Target, subunit F of an A-type ATP synthase from the TACK group (possibly a single domain of it): MLEVEELKIVAIGDEDAVAGFKLAGVSEGKVAKTPEEVEAALKEAARDEEVAVVIITEDVASKAPSLLQELYLRPRPAIVEVPSKSGAVEEREDPIRELLRRAIGVEVSVG

Starting antibody Fv: VH: EVQLQQSGPELVKPGASVKVSCKASGYTFTDHPMYWVKQNHGESLEWIAYIRIDVSLVFYNQKFQGKATVTLDKSSSTAFMHLNSLTSEDSAVYYCARLGEGLDFWGQGTLVTVSA VL: QAVVTQESALTTSPGETVTLTCRSSTGAIGEGNFANWVQEKPDHLFSGLIGVNTLRFPGVPARFSGSLTGDKAVLTITGAQTEDEAIYFCALLGVQTLVFGGGTKLTVL

Computed backbone of the complex, before any changes:
Amino acid sequence: MLEVEELKIVAIGDEDAVAGFKLAGVSEGKVAKTPEEVEAALKEAARDEEVAVVIITEDVASKAPSLLQELYLRPRPAIVEVPSKSGAVEEREDPIRELLRRAIGVEVSVG
Amino acid sequence: EVQLQQSGPELVKPGASVKVSCKASGYTFTDHPMYWVKQNHGESLEWIAYIRIDVSLVFYNQKFQGKATVTLDKSSSTAFMHLNSLTSEDSAVYYCARLGEGLDFWGQGTLVTVSA
Amino acid sequence: QAVVTQESALTTSPGETVTLTCRSSTGAIGEGNFANWVQEKPDHLFSGLIGVNTLRFPGVPARFSGSLTGDKAVLTITGAQTEDEAIYFCALLGVQTLVFGGGTKLTVL
Repeated sequence: MLEVEELKIVAIGDEDAVAGFKLAGVSEGKVAKTPEEVEAALKEAARDEEVAVVIITEDVASKAPSLLQELYLRPRPAIVEVPSKSGAVEEREDPIRELLRRAIGVEVSVG
Repeated sequence: EVQLQQSGPELVKPGASVKVSCKASGYTFTDHPMYWVKQNHGESLEWIAYIRIDVSLVFYNQKFQGKATVTLDKSSSTAFMHLNSLTSEDSAVYYCARLGEGLDFWGQGTLVTVSA
Repeated sequence: QAVVTQESALTTSPGETVTLTCRSSTGAIGEGNFANWVQEKPDHLFSGLIGVNTLRFPGVPARFSGSLTGDKAVLTITGAQTEDEAIYFCALLGVQTLVFGGGTKLTVL
């Protein structure tokens, strides 16, 4: 199994979500709860050319829908919305890690 | 001019696998994400996979998890979609489509027919 | 998941203005998603017409326009031509989602 070691992943969410993602191996977290905070976090992550993936919880994502849609059209970063509340994570052994493995790109051999 | 050229039609038996290719030209391959789309018999369309080519990440519609696998060859500006364990329900036309300010350019489609 | 609804068929004549509509089961189009319009001509020939609700792609004839009206997306063909006979799909593009309508078969007599 080839792992991609150089993908920088930024998580955006409330304090609990960010802490959970960092425990799962996410590189960096940005705590954001208000619309203004969410937009600032997204813009900061999008300006950073090293950031390949932004993981954002659905409740936080709902506060910046237009900016997220705009970022979705860009070649990077990849935007991944995940369920709000750690309950979904707690119910499955590694639901967030499964999503992260997919987002990190098990894109291994090309041609 | 932007062009997405797909591989030719496939006629296969149930349980087999197929590999559909999509070669991009006329633009920088890594500048635009790509979708794979299935056109069902009733002409309905479903997305299969979304590829952010610059970062080599593939996202799958949950319905196609385990059915479809997408890989990339950036040096040849080509994306590949592999469909496994084929059944008659997989018989369809499959498209690649570029994501610009929307789904602006489409491949010509690849007919996959699964027949006993 | 959203259900995207379009007229199943419309008939028009050359020179007429025709409007095709697109509705989402989840509410007004334009917040959290973009409407896209795609044309399918015979033998599975797909081409994009409109993206981001209103943006006509380069090379698309000026008679095609997209708009948001009320809670729906609208494709307007001003002065329809016989070559516009095709199937028109509305697609709603969200973050990691893409939902197609059933398509509208446009006949130009």

The site centers on a target helix carrying Leu68, Gln69, Tyr72 and Leu73, the loop from Arg74 to Pro77, and the strand from Ala78 to Glu81. At the start, both antibody chains surround the target's Tyr72, heavy-chain CDR-H2 meets the loop and strand, and light-chain CDR-L3 spans helix and strand. Numbering is sequential along each chain. All structures and binding effects here are computed predictions, not measurements.

Taken on its own, light-chain Phe34 to Tyr appears binding-neutral in the prediction. Either ring at this CDR-L1 position packs on the target's Gln69 and Leu73. The new hydroxyl comes with a hydrogen bond to the backbone of target Glu70, but this brings no evident benefit, and the starting design remains the current lead.

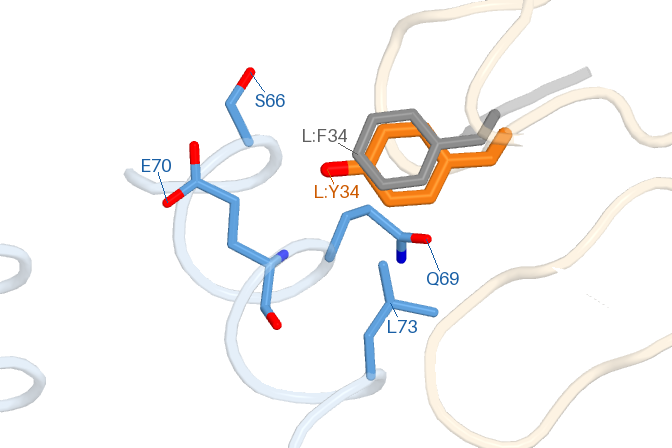
Light-chain Phe34 to Tyr near target Gln69, Glu70 and Leu73, with the old side chain gray, the new one orange and the target's residues blue. Throughout, dashed lines are the polar contacts of just the one model drawn; the text follows the consensus of the predictions, so the two can differ.

The candidate with light-chain Val95 to Leu and Gln96 to Ile is predicted to lose much of its affinity. In CDR-L3, Val95 packs on target Leu68, Tyr72, Ile79 and Glu81, while Gln96 hydrogen-bonds to Tyr72 and the Glu81 backbone. The candidate has no reliable placement on the target. Leucine may crowd the site and isoleucine lacks a polar side chain, but their effects cannot be separated.

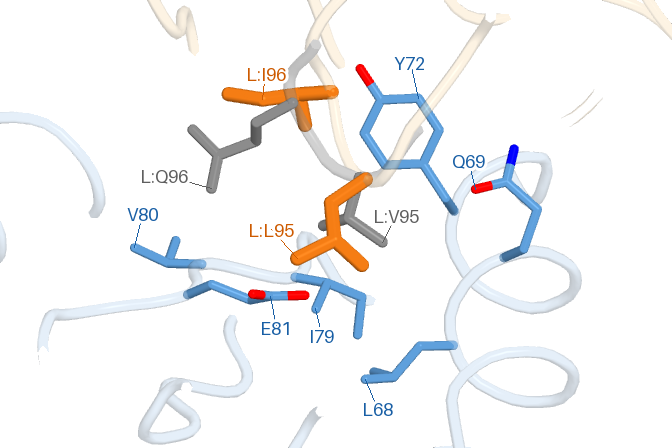
Light-chain Val95 to Leu and Gln96 to Ile, overlaid on the current lead's pose near target Leu68, Tyr72, Ile79 and Glu81.

Light-chain Leu93 to Tyr with Gly94 to Trp, modelled against the target, gives a large loss in affinity. Leu93 lies against target Tyr72, and Gly94 just grazes Gln69 and Tyr72. With the substitutions, no dependable binding arrangement emerges, perhaps because this part of CDR-L3 has too little room for the added rings.

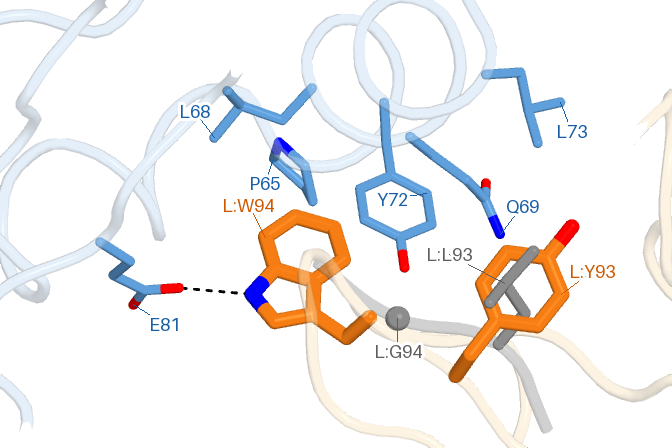
Light-chain Leu93 to Tyr and Gly94 to Trp near target Leu68, Gln69, Tyr72 and Leu73.

Carrying heavy-chain Tyr50 to Thr and light-chain Thr97 to Gly, the binder is expected to attach far less firmly. Tyr50, in CDR-H2, packs on target Tyr72 and hydrogen-bonds to its backbone, whereas Thr97, in CDR-L3, only brushes it. The complex becomes uncertain. Removing the ring, loosening the loop with glycine, or both could be responsible.

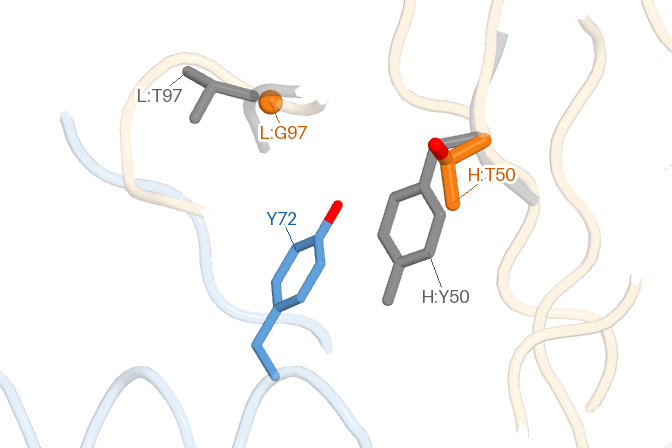
Heavy-chain Tyr50 to Thr and light-chain Thr97 to Gly, overlaid on the current lead's pose beside target Tyr72.

For heavy-chain Thr30 to Asp, the predicted effect on binding is favorable. This CDR-H1 position makes only glancing contact with target Pro75 before and after, so the contacts do not explain the gain. The candidate becomes the current lead, and Asp30 is carried forward.

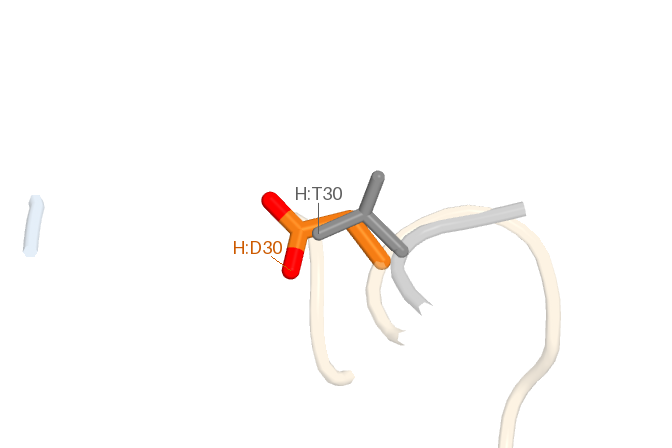
Heavy-chain Thr30 to Asp, with no target residue close enough to be drawn.

Benchmarked against the current lead, light-chain Gly94 to Pro with Val95 to Ala ranks far lower for predicted binding. The candidate cannot be placed with confidence. Proline restricts a backbone that glycine leaves free, and alanine offers less surface than valine to target Leu68, Tyr72, Ile79 and Glu81. Either could disturb the fit of CDR-L3.

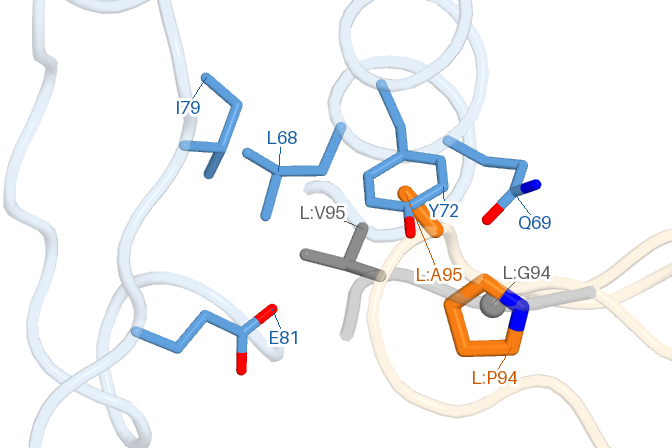
Light-chain Gly94 to Pro and Val95 to Ala, overlaid on the current lead's pose near target Leu68, Tyr72, Ile79 and Glu81.

By itself, heavy-chain Tyr50 to Arg appears to strongly disfavor binding in the model. A flexible, charged side chain replaces the ring that rests on target Tyr72, and no trustworthy pose results. Together with the earlier threonine candidate, this suggests that the position needs tyrosine's flat packing surface, and possibly its hydroxyl.

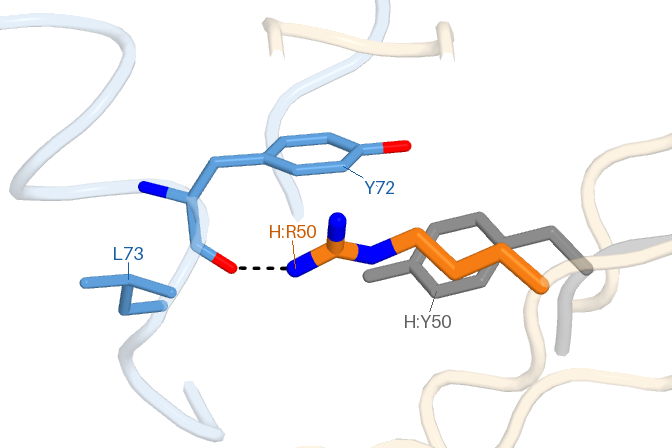
Heavy-chain Tyr50 to Arg near target Tyr72 and Leu73.

The heavy-chain Pro33 to Ile candidate is predicted to gain affinity. Proline at this CDR-H1 position skims target Leu73 and Arg74, and isoleucine also reaches Tyr72. These contacts are light, but a branched hydrophobic side chain plausibly fills the space beside the target's ring better. Ile33 joins Asp30 in the current lead.

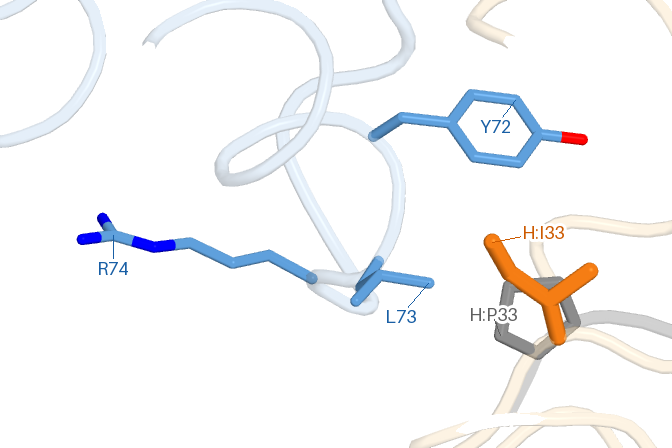
Heavy-chain Pro33 to Ile near target Tyr72, Leu73 and Arg74.

Heavy-chain Phe59 to Asp with Gly100 to Gln, modelled against the target, shows a steep loss in affinity. Phe59, in CDR-H2, covers target Ala78 and Val80, and Gly100, in CDR-H3, hardly meets Leu73. The candidate's binding mode is unresolved. A carboxylate is a poor match for the nonpolar strand patch, though the glutamine may also contribute.

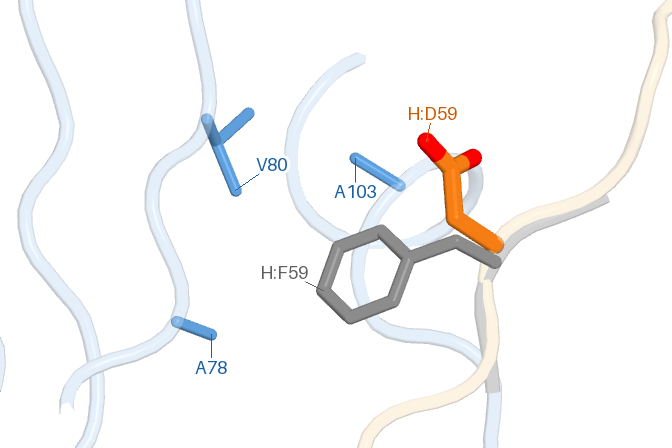
Heavy-chain Phe59 to Asp, overlaid on the current lead's pose near target Ala78, Val80 and Ala103.

With heavy-chain Ser56 to Tyr, the binder is expected to attach about as firmly as before. Serine in this CDR-H2 position only grazes target Leu2 and Val108, while tyrosine packs on Val110 and hydrogen-bonds through its backbone to Arg102. Heavy-chain Val55 also bonds to target Arg102, and heavy-chain Leu57 meets target Leu99. However, heavy-chain Asp54 and Val55 lose their packing on target Pro75 and Ala52, respectively. The changes seem to cancel, and Ser56 stays.

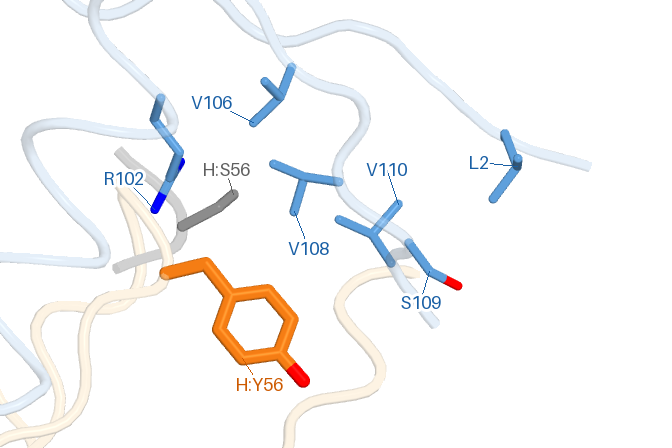
Heavy-chain Ser56 to Tyr near target Leu2, Arg102, Val108 and Val110.

For heavy-chain Asp54 to Trp with light-chain Val52 to Phe, the computed effect is unfavorable. Asp54, in CDR-H2, packs on target Pro75 and Arg76 and forms a salt bridge with the latter. Tryptophan keeps only the Arg76 packing, and heavy-chain Val55 loses its own contact with that arginine. In CDR-L2, Phe52 packs on target Leu73, which valine scarcely reaches. Added bulk at either position may shift the fit.

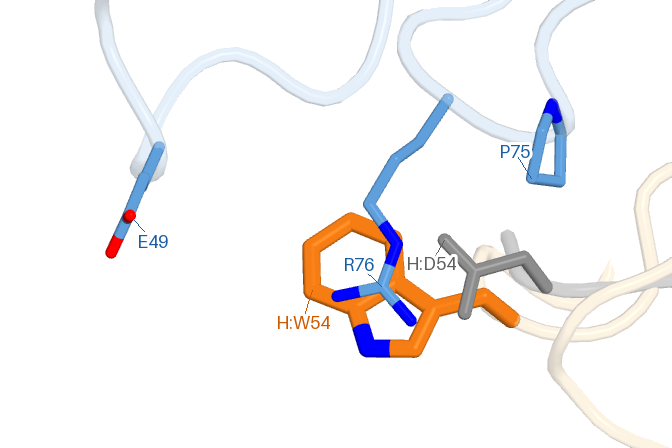
Heavy-chain Asp54 to Trp near target Glu49, Pro75 and Arg76.

Compared with the current lead, light-chain Gly32 to Arg with Phe34 to Tyr ranks higher for predicted binding. Gly32 offers a backbone hydrogen bond to target Gln69. Arginine instead reaches along the helical surface, packing on target Ser62 and Pro65 and hydrogen-bonding to the Ser62 backbone. Tyr34 keeps the packing on target Gln69 and Leu73. Its earlier neutral result points toward Arg32 as the source of the gain, although arginine is not tested alone. Both enter the current lead.

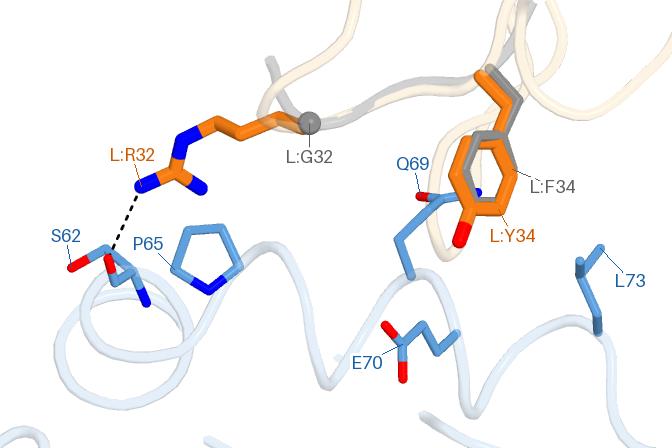
Light-chain Gly32 to Arg and Phe34 to Tyr near target Ser62, Pro65, Gln69 and Leu73.

On its own, heavy-chain Phe59 to Leu appears to weaken predicted binding sharply. Leucine loses target Ala78 and only brushes Val80. Heavy-chain Arg52 also stops packing on target Tyr72, and heavy-chain Asp54 on target Pro75 and Arg76. Hydrophobicity alone seems insufficient here: the broad ring probably helps seat the rest of CDR-H2.

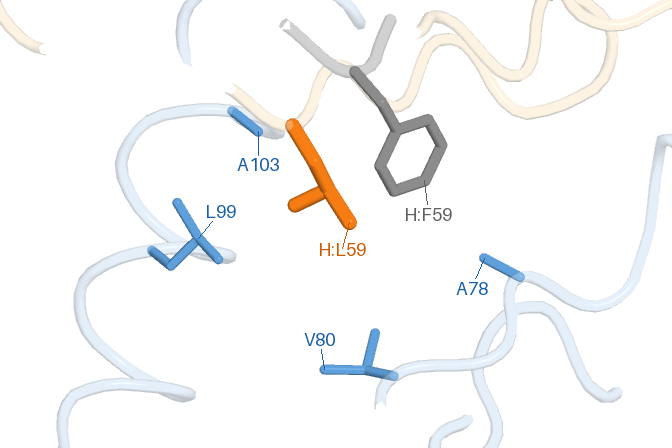
Heavy-chain Phe59 to Leu near target Ala78, Val80, Leu99 and Ala103.

The heavy-chain Asp54 to Tyr candidate is predicted to keep roughly the affinity of the current lead. Tyrosine gives up the salt bridge but still packs on target Pro75 and Arg76. Backbone hydrogen bonding to target Gln69 moves from light-chain Leu93 to light-chain Asn33 and Tyr34. The salt bridge thus looks dispensable, though Asp54 is retained.

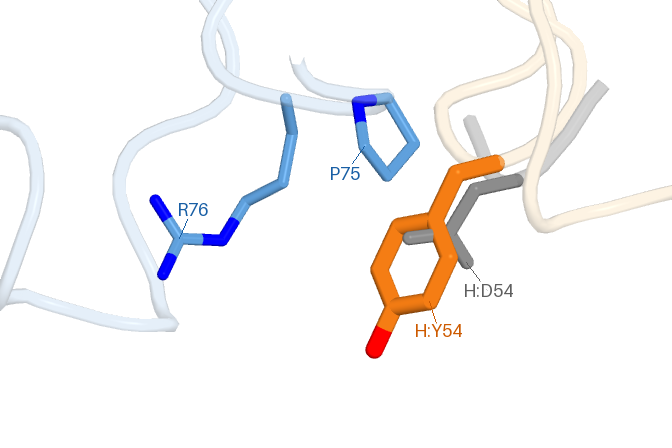
Heavy-chain Asp54 to Tyr beside target Pro75 and Arg76.

Light-chain Asn53 to Thr, modelled against the target, shows essentially no change in affinity. Neither small polar residue makes a steady target contact from this CDR-L2 position, which likely explains the indifference. The substitution is not adopted.

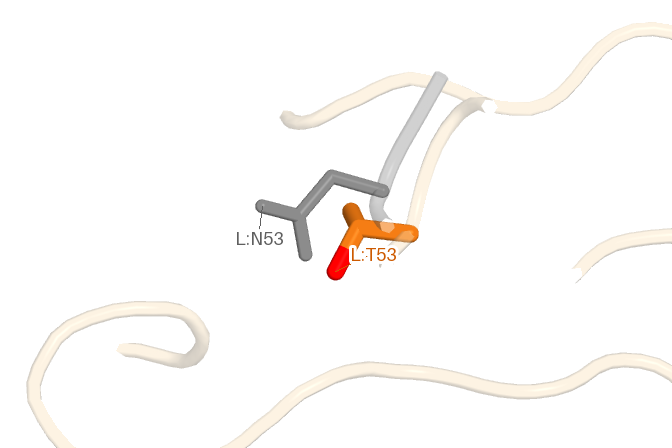
Light-chain Asn53 to Thr, with no target residue near enough to be drawn.

Carrying heavy-chain Asp54 to Ile and light-chain Glu31 to Arg, the binder is expected to hold with about equal firmness. Isoleucine, like tyrosine, packs on target Pro75 and Arg76 without a salt bridge. In CDR-L1, Glu31 grazes target Pro65 and Ser66, and arginine only Pro65. Light-chain Arg32 takes over the backbone hydrogen bond to target Gln69 from light-chain Leu93, and heavy-chain Arg52 loses its packing on target Tyr72. Neither substitution is kept.

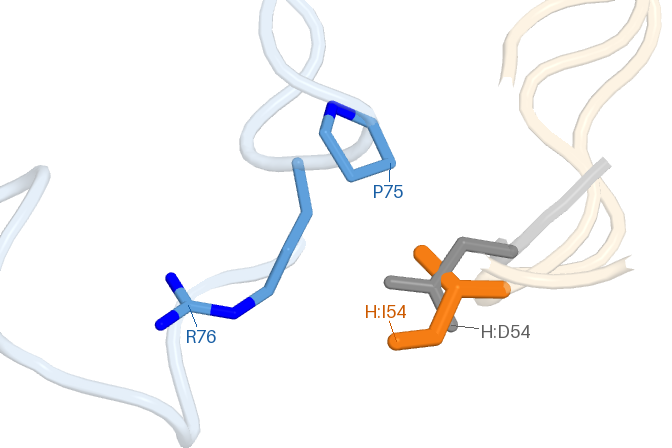
Heavy-chain Asp54 to Ile beside target Pro75 and Arg76.

For heavy-chain Glu101 to Lys, the prediction is no appreciable effect. Both residues sit at the margin of target Leu73, so reversing this CDR-H3 charge probably alters little at the interface. Glu101 stays.

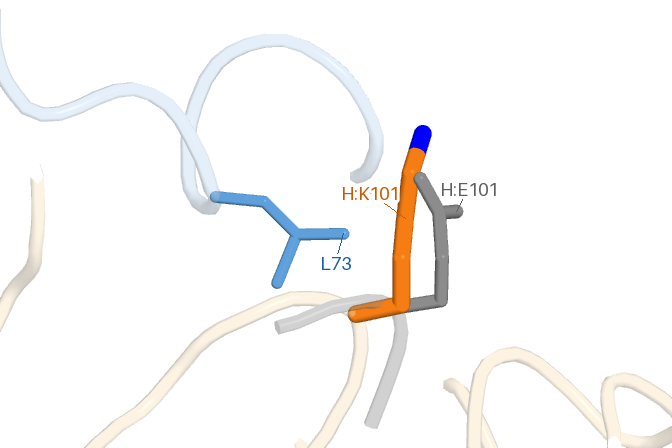
Heavy-chain Glu101 to Lys near target Leu73.

Set against the current lead, heavy-chain Asp31 to Glu ranks about equally for predicted binding. The longer side chain keeps the charge and the same faint contact from CDR-H1 to target Pro75. The current lead is unchanged.

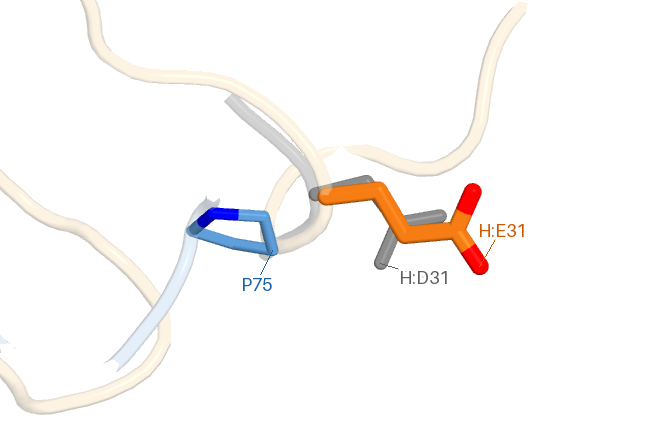
Heavy-chain Asp31 to Glu near target Pro75.

The best design overall combines heavy-chain Thr30 to Asp and Pro33 to Ile with light-chain Gly32 to Arg and Phe34 to Tyr. It ranks far above the start for predicted binding, and its modelled interface is moderately confident.

Final design: VH: EVQLQQSGPELVKPGASVKVSCKASGYTFDDHIMYWVKQNHGESLEWIAYIRIDVSLVFYNQKFQGKATVTLDKSSSTAFMHLNSLTSEDSAVYYCARLGEGLDFWGQGTLVTVSA VL: QAVVTQESALTTSPGETVTLTCRSSTGAIGERNYANWVQEKPDHLFSGLIGVNTLRFPGVPARFSGSLTGDKAVLTITGAQTEDEAIYFCALLGVQTLVFGGGTKLTVL

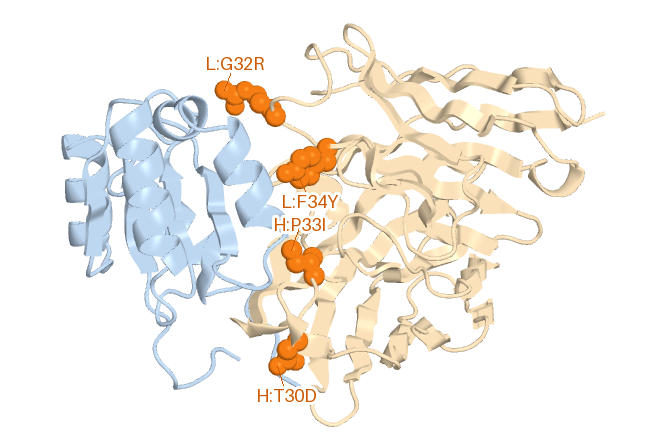
The whole final complex, with the target pale blue, the binder pale orange and the side chains that differ from the start as orange spheres.

The predictions favor a binder that encloses the target's Tyr72 with aromatic and aliphatic side chains. In the final model, heavy-chain Ile33, Tyr50 and Leu99 and light-chain Leu93 and Val95 pack on it, and heavy-chain Tyr35 hydrogen-bonds to it. Heavy-chain Arg52 bonds to the target backbone at Tyr72, Arg74 and Pro77, though neither it nor Tyr35 is varied. The strand patch at target Ala78 and Val80 appears to need the ring of heavy-chain Phe59, with light-chain Gln96 bonding to the nearby Glu81 backbone.

At the edges, the predictions favor light-chain Arg32 reaching target Ser62 and Pro65, alongside an aromatic light-chain residue 34 on Gln69 and Leu73. Heavy-chain Asp30 helps for reasons the contacts leave open, and heavy-chain position 54 accepts acidic, aromatic or aliphatic residues that preserve packing on target Pro75 and Arg76. The changes to avoid are removing the ring at heavy-chain 50 or 59 and reshaping light-chain 93 to 96, although that stretch is only tested with paired substitutions.